Interviewer: An arginine near the end of the target, a Roadblock/LAMTOR2 domain-containing protein from unclassified Nitrososphaerota, meets both chains of our antibody Fv.

The target sequence is MGLSLINQMAQEYTLELDSLCNTVLNVNENIQAVSVINKQGRAVHKIARTGTGLPMQEQENEMLLMQAAITISMGRDFDEPLGEIGYVHVERKNLSLFSFPIGDYIVLVTSKAAIGSISLARKVATAVRRYKILP

The starting antibody is VH: QVQLVQSGAEVKKPGASVKVSCKASGYTFTDSFINWVRQAPGQGLEWMGEIKPEDGFTYYDEKFQGRVTMTRDTSISTAYMELSRLRSDDTAVYYCARRNALSPLLFPYWGQGTTVTVSS VL: DIQMTQSPSFLSASVGDRVTITCRASQSVRNYLAWYQQKPEKAPKRLIYKASNLQSGVPSRFSGSGSGTEFTLTISSLQPEDFATYYCQQYGGLPYTFGQGTKLEIK

In silico complex, binder last:
């Protein structure tokens, strides 16, 4: 197992995460950004539409990601009686946030506040299931 | 070495069904995805859909929705594609191809192909 | 569906020639584009992924370029083993779609 093979595998992992984010971003034109977040609430990959940055400081964005991770983590206390979380949707006046658990990671989606949010969430959940993020 | 070995050629009549197998070796079967792609004689490649061997989740091209069923048996590392209500224009070579979960390099490994001929 | 159109559909060339095959997408696929080589009665073999990355084990005379809707595959000096059919494939949107192919024959 040479260093070249190890480097190729690391590049392929990054490309798989990029493919995931791109696929999710293309589910709907109103999706602004897609992030893959580890269980500590840190983004390990992100894709955003040009010109759609959130009007927040980087520290505030990091807090938002951590809150999403904590919400999923706390919700897992009910997995035995209720099953695993499908997704979490937070609808704000000017923004929709969706969190999709996948293994030990979370796909966080931000979109314009939009009509038909349930349909969007179902399509994103289907797209996310086409990926497996390995430890 | 990664290897995908498919079942042999099939001759079918219109209205019948065909089930093609794809046995995987050289990797952990449940760490990847199996895609099915077909190629009619003298024609290009056509993606049909994908199965996630870990949990059996499938995603089909709308063109095949309702006629295709993709399954797998993880105990023998084998994926299956079944196409029902066959028509003459389903005559093609059917390939299985591995999509590595670690790689967006889509299809680095392909099976040898299974020829399915549909004739009356 | 994202339509992929290759040109030319047919190309006749001699050993040593430089050849260029183009692929156009009906909408942007960014750089999620692969190139495949297929010889008669064989499964396709991937040459290029993510528009410009050379697959390990593929000779350096093969190169890819482009992004968005326009892509090219270039063979800088054609070898006897390069006579085959070439396909582009987009994987930026579902369903995945292939170009119709470019058959490269000996002149």
């Amino acid at each position: 197992m040479g260093l070249s093979l190890i480097n190729q595998m690391a590049q392929e992992y990054t490309l798989e995460l990029d493919s995931l984010c791109n696929t999710v971003l293309n589910v709907n034109e109103n999706i602004q950004a897609v992030s893959v977040i580890n269980k500590q609430g840190r983004a390990v990959h992100k894709i955003a539409r040009t010109g759609t940055g959130l009007p927040m400081q980087e520290q505030e964005n990091e807090m938002l990601l951590m809150q999403a991770a904590i919400t999923i983590s706390m919700g897992r206390d009910f997995d035995e009686p209720l099953g695993e979380i499908g997704y979490v949707h937070v609808e704000r006046k000017n923004l929709s946030l969706f969190s999709f658990p996948i293994g030990d990671y979370i796909v966080l989606v931000t979109s314009k506040a939009a009509i038909g949010s349930i349909s969007l969430a179902r399509k994103v959940a289907t797209a996310v299931r086409r990926y497996k993020i390995l430890p | 070495q990664v290897q995908l070995v498919q079942s042999g050629a099939e001759v079918k009549k219109p209205g019948a069904s065909v089930k093609v197998s794809c046995k995987a070796s050289g990797y952990t079967f449940t760490d990847s995805f199996i895609n099915w792609v077909r190629q009619a004689p003298g024609q290009g490649l056509e993606w049909m859909g994908e199965i996630k061997p870990e949990d059996g989740f499938t995603y089909y091209d709308e063109k095949f929705q309702g006629r295709v069923t993709m399954t797998r048996d993880t105990s023998i590392s084998t994926a299956y594609m079944e196409l029902s209500r066959l028509r003459s224009d389903d005559t093609a070579v059917y390939y299985c191809a591995r999509r590595n979960a670690l790689s967006p390099l889509l299809f680095p490994y392909w099976g040898q192909g299974t020829t399915v001929t549909v004739s009356s | 569906d994202i339509q992929m159109t290759q040109s030319p559909s047919f190309l006749s060339a001699s050993v040593g020639d430089r050849v260029t095959i183009t692929c156009r997408a009906s909408q942007s696929v960014r750089n999620y584009l692969a190139w495949y080589q297929q010889k008669p009665e064989k499964a396709p073999k991937r040459l290029i992924y993510k528009a410009s990355n050379l697959q390990s084990g593929v000779p350096s005379r093969f190169s890819g370029s482009g992004s968005g809707t326009e892509f090219t595959l270039t063979i800088s000096s054609l070898q006897p083993e390069d006579f085959a059919t070439y396909y582009c494939q987009q994987y930026g949107g579902l369903p995945y779609t292939f170009g119709q192919g470019t058959k490269l024959e000996i002149k």

What surrounds that arginine?

Designer: Target Arg130 forms a salt bridge with heavy-chain Glu50 and lies against heavy-chain Phe33 and Tyr59 and light-chain Leu94, numbering sequentially along each chain. All structures and outcomes here are computed, not measured.

Interviewer: What happens to binding with heavy-chain L102Y and light-chain N53T?

Designer: It is predicted to improve, so both enter the parent sequence, our best design so far. In CDR-H3, Leu102 rests against target Leu134, whereas Tyr102 only grazes target Glu12 and Leu15. Light-chain position 53 has no lasting contact either way, and light-chain Leu94 gains packing against target Thr23. Neither mutation can take sole credit.

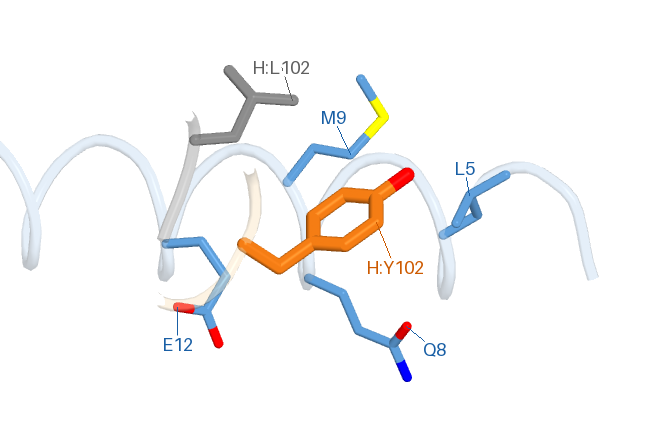
Heavy-chain L102Y near target Leu5, Gln8, Met9 and Glu12, with the old binder overlaid on the new pose, the old side chain gray, the new orange and the target blue. Dashes in these pictures mark polar contacts in a single prediction; the text follows the consensus of the predictions, so the two can differ.

Interviewer: Is binding gained or reduced with heavy-chain Y102F?

Designer: Reduced, in the prediction, so tyrosine stays. Without the hydroxyl, the ring settles against target Leu134 instead of brushing Glu12 and Leu15. A polar tip may suit this loop position better than a purely hydrophobic one.

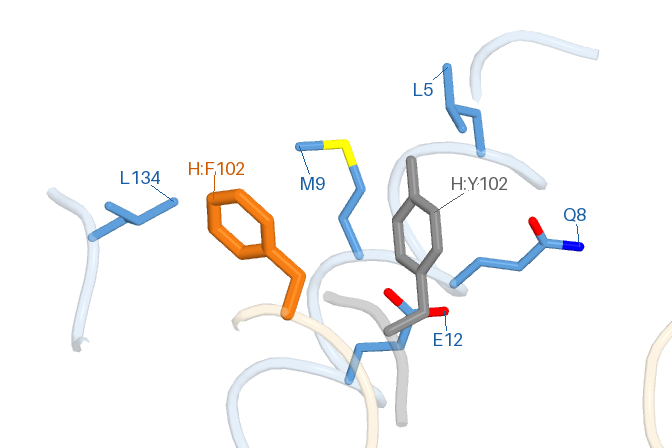
Heavy-chain Y102F with target Gln8, Glu12 and Leu134.

Interviewer: Is heavy-chain Y102R likely to make the antibody stickier?

Designer: No, predicted binding is about unchanged, and the parent sequence stands. Arginine also lies against target Leu134, so that contact alone cannot explain phenylalanine's setback. The result fits a preference for polarity here.

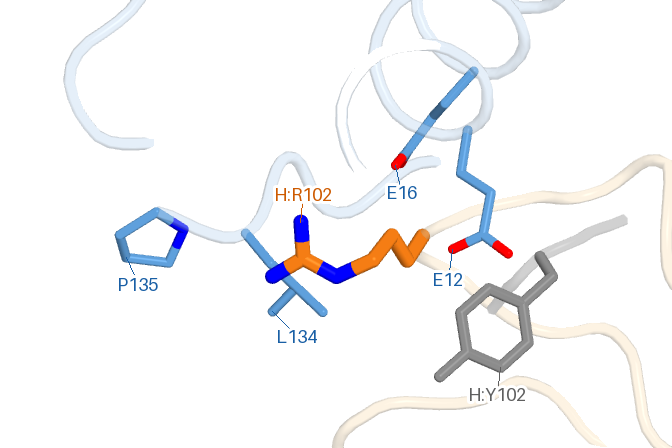
Heavy-chain Y102R, overlaid on the new pose, with target Glu12, Glu16, Leu134 and Pro135.

Interviewer: Would you expect heavy-chain F33D to help engage the target?

Designer: No, it is expected to hinder engagement severely. Phe33, in CDR-H1, packs against target Arg130 and Tyr131, and the variant has no reliable pose. An acid beside arginine sounds attractive, but aspartate probably cannot replace the ring's broad surface, and heavy-chain Glu50 already supplies a countercharge.

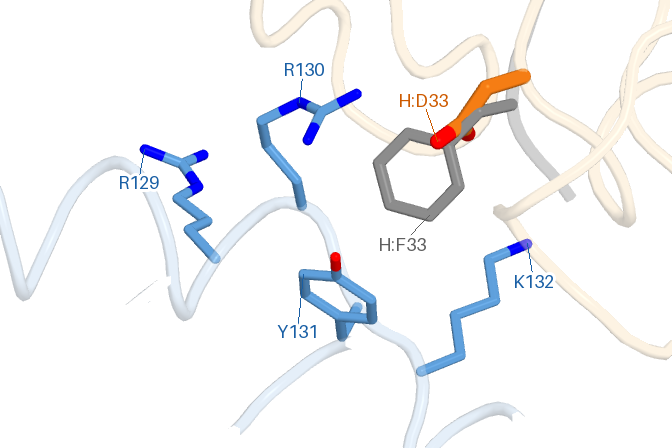
Heavy-chain F33D with target Arg129, Arg130, Tyr131 and Lys132.

Interviewer: Does light-chain R30V impair binding?

Designer: Yes, modelled binding is impaired. This CDR-L1 arginine hydrogen-bonds to target Asn22 and leans on target Ile47. Valine is short and has no side-chain donor, a plausible cause, though the variant's placement is too uncertain to tell.

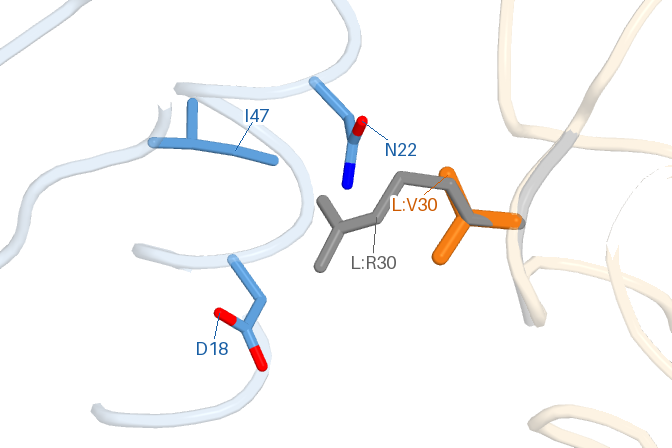
Light-chain R30V with target Asp18, Asn22 and Ile47.

Interviewer: Do heavy-chain F57Q and light-chain Y91N make the association less stable?

Designer: Yes, the computed association is less stable. Phe57, in CDR-H2, covers target Thr126 and Arg129, while Tyr91, in CDR-L3, just skims target Thr23. Losing aromatic surface may be the cost, but the new contacts are unresolved and the mutations cannot be separated.

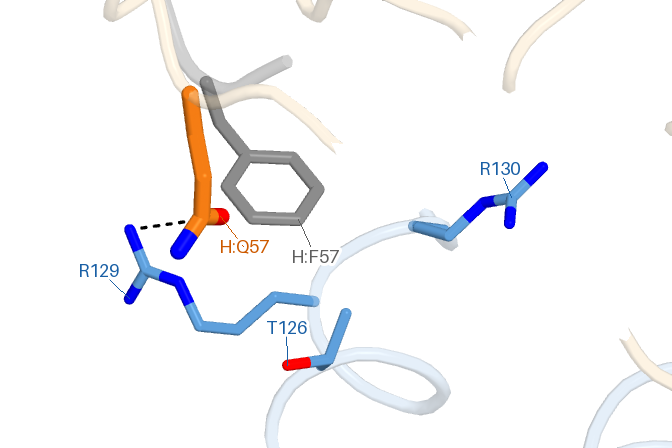
Heavy-chain F57Q with target Thr126, Arg129 and Arg130.

Interviewer: What happens when the antibody carries light-chain L94Y?

Designer: Predicted binding deteriorates sharply. This CDR-L3 leucine fits among target Thr23, Ala127 and Arg130, all helical residues. Tyrosine yields no dependable pose; I suspect it is too bulky for that space.

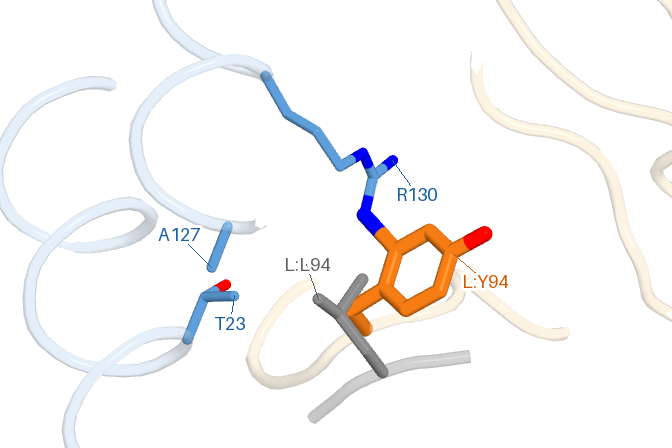
Light-chain L94Y with target Thr23, Ala127 and Arg130.

Interviewer: Is binding gained or reduced with heavy-chain N100S and L105N?

Designer: Gained, by prediction, and both join the parent sequence. Neither CDR-H3 position holds a steady target contact before or after. Elsewhere, heavy-chain Glu54 gains packing against target Lys132, and heavy-chain Pro104 against target Tyr131, while light-chain Leu94 leaves target Thr23. The pair may act by reshaping the loop.

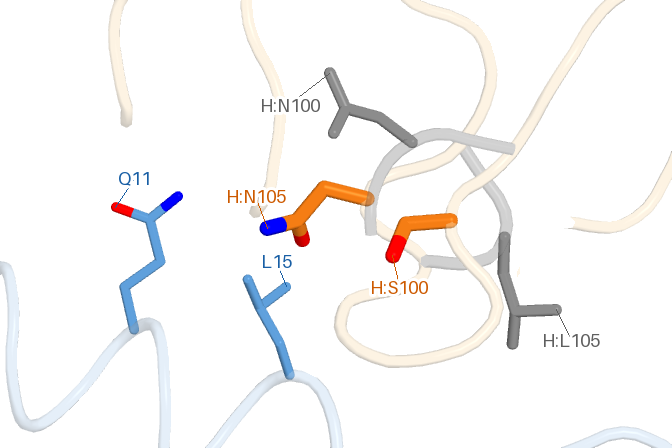
Heavy-chain N100S and L105N, overlaid on the new pose, with target Gln11 and Leu15.

Interviewer: Is heavy-chain L106G likely to make it stickier?

Designer: Yes, it is modelled as stickier, and we keep it. Neither residue engages the target consistently, but hydrogen bonds appear from heavy-chain Asn105 to target Glu16 and from light-chain Tyr49 to target Gln8. Heavy-chain Asp31 reaches target Tyr13, while heavy-chain Ala101 loses its packing with target Lys132. Glycine's small size and flexibility may let CDR-H3 settle differently.

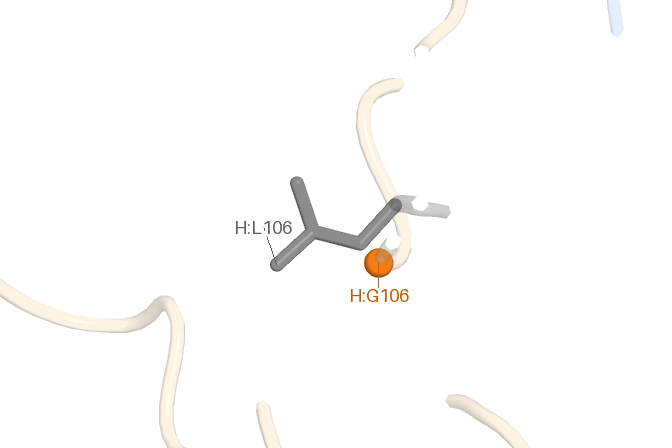
Heavy-chain L106G, overlaid on the new pose, with no target residue near enough to draw.

Interviewer: Would you expect light-chain P95D to help?

Designer: Yes, it is expected to help, and it is carried forward. This CDR-L3 position makes no stable contact in either form. Its neighbour Leu94 trades packing against target Arg130 for a hydrogen bond from its own backbone, perhaps because removing proline frees the loop. Heavy-chain Phe33 and Tyr59 gain packing against target Tyr131 and Arg130 respectively, although heavy-chain Asn105 loses its bond to target Glu16.

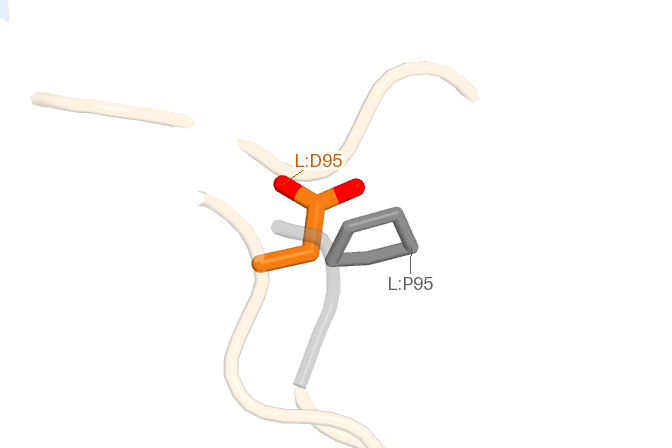
Light-chain P95D, with no target residue within drawing range.

Interviewer: Do heavy-chain Y109R and light-chain S56Y impair binding?

Designer: No, predicted binding stays about level, and neither is adopted. Heavy-chain position 109 gives up a faint touch on target Glu12. Light-chain position 56, in CDR-L2, still meets target Leu5 and adds Ser4. Its hydrogen bond to target Gln8 uses the antibody backbone, which may explain the tolerance.

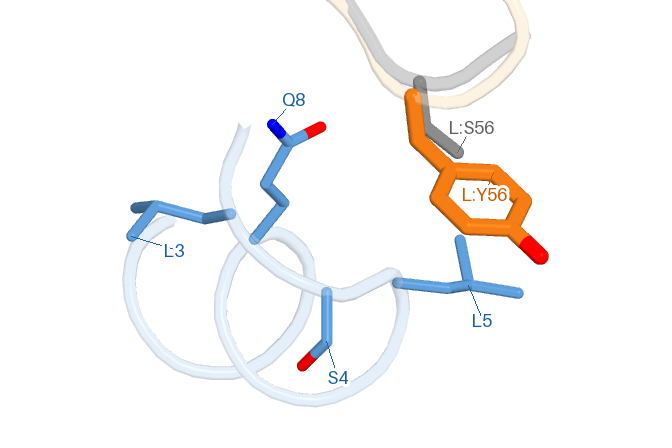
Light-chain S56Y with target Leu3, Ser4, Leu5 and Gln8.

Interviewer: Does light-chain Q55L make the association less stable?

Designer: No, computed stability is about the same, so glutamine remains. Either CDR-L2 residue only brushes target Gln8. Light-chain Tyr49 loses its hydrogen bond to that residue, suggesting the bond is dispensable.

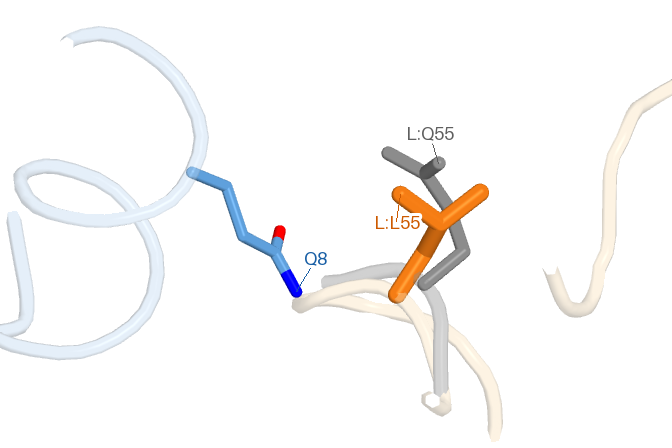
Light-chain Q55L with target Gln8.

Interviewer: What happens with light-chain Y32Q?

Designer: Binding is predicted to deteriorate. Tyr32, in CDR-L1, lies across target Ser19 and Asn22 and hydrogen-bonds to target Asp18 and the Ser19 backbone. Glutamine keeps most of this and adds bonds to Ser19 and Asn22, but misses Asp18. Among other shifts, heavy-chain Phe33 leaves target Tyr131 and light-chain Gly92 loses its bond to target Asn22. The new hydrogen bonds apparently do not compensate.

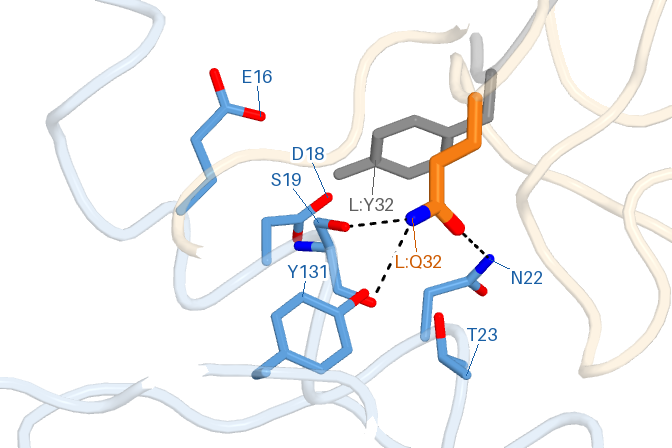
Light-chain Y32Q with target Asp18, Ser19, Asn22 and their neighbours.

Interviewer: Is binding gained or reduced with heavy-chain P108E and light-chain Y32L?

Designer: Greatly reduced, according to the prediction. Leucine preserves the packing against target Ser19 and Asn22 but loses tyrosine's hydrogen bonds. Heavy-chain Ser100 also loses packing with target Glu12, and light-chain Tyr49 leaves target Gln8, despite gains elsewhere. Heavy-chain position 108 has no persistent contact either way, yet replacing its proline could disturb CDR-H3, so the blame may be shared.

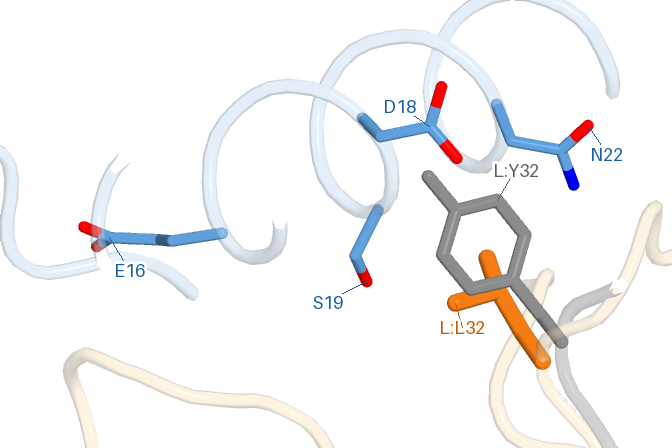
Light-chain Y32L with target Glu16, Asp18, Ser19 and Asn22.

Interviewer: Which design comes out best?

Designer: The one carrying heavy-chain N100S, L102Y, L105N and L106G with light-chain N53T and P95D. Its predicted binding is far better than at the start, and its interface is modelled with confidence.

Its sequence is VH: QVQLVQSGAEVKKPGASVKVSCKASGYTFTDSFINWVRQAPGQGLEWMGEIKPEDGFTYYDEKFQGRVTMTRDTSISTAYMELSRLRSDDTAVYYCARRSAYSPNGFPYWGQGTTVTVSS VL: DIQMTQSPSFLSASVGDRVTITCRASQSVRNYLAWYQQKPEKAPKRLIYKASTLQSGVPSRFSGSGSGTEFTLTISSLQPEDFATYYCQQYGGLDYTFGQGTKLEIK

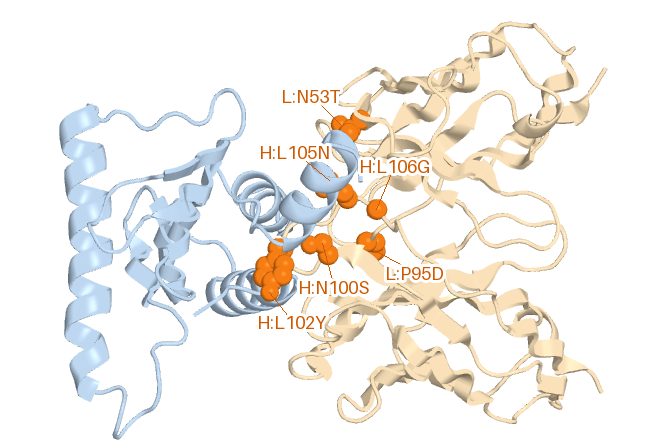
The final complex, with the target pale blue, the antibody pale orange and the mutated side chains as orange spheres.

Interviewer: What does this target want from a binder?

Designer: The predictions favor aromatic packing and complementary charge along target Arg129 to Lys132. Heavy-chain Phe33, Phe57 and Tyr59 supply the rings, while heavy-chain Asp55, Glu50 and Asp31 pair with target Arg129, Arg130 and Lys132 respectively. At the target helix bearing Asp18 and Asn22, they favor long hydrogen-bond donors, light-chain Arg30 and Tyr32.

They also favor a polar-tipped side chain at heavy-chain 102, where tyrosine ends up against target Tyr13, Thr14, Lys132 and Leu134. Glycine at heavy-chain 106 and aspartate at light-chain 95 seem to help indirectly, so loop positions outside the contact surface deserve attention. They argue against aspartate at heavy-chain 33, a bulky ring at light-chain 94, and shorter replacements at light-chain 30 or 32.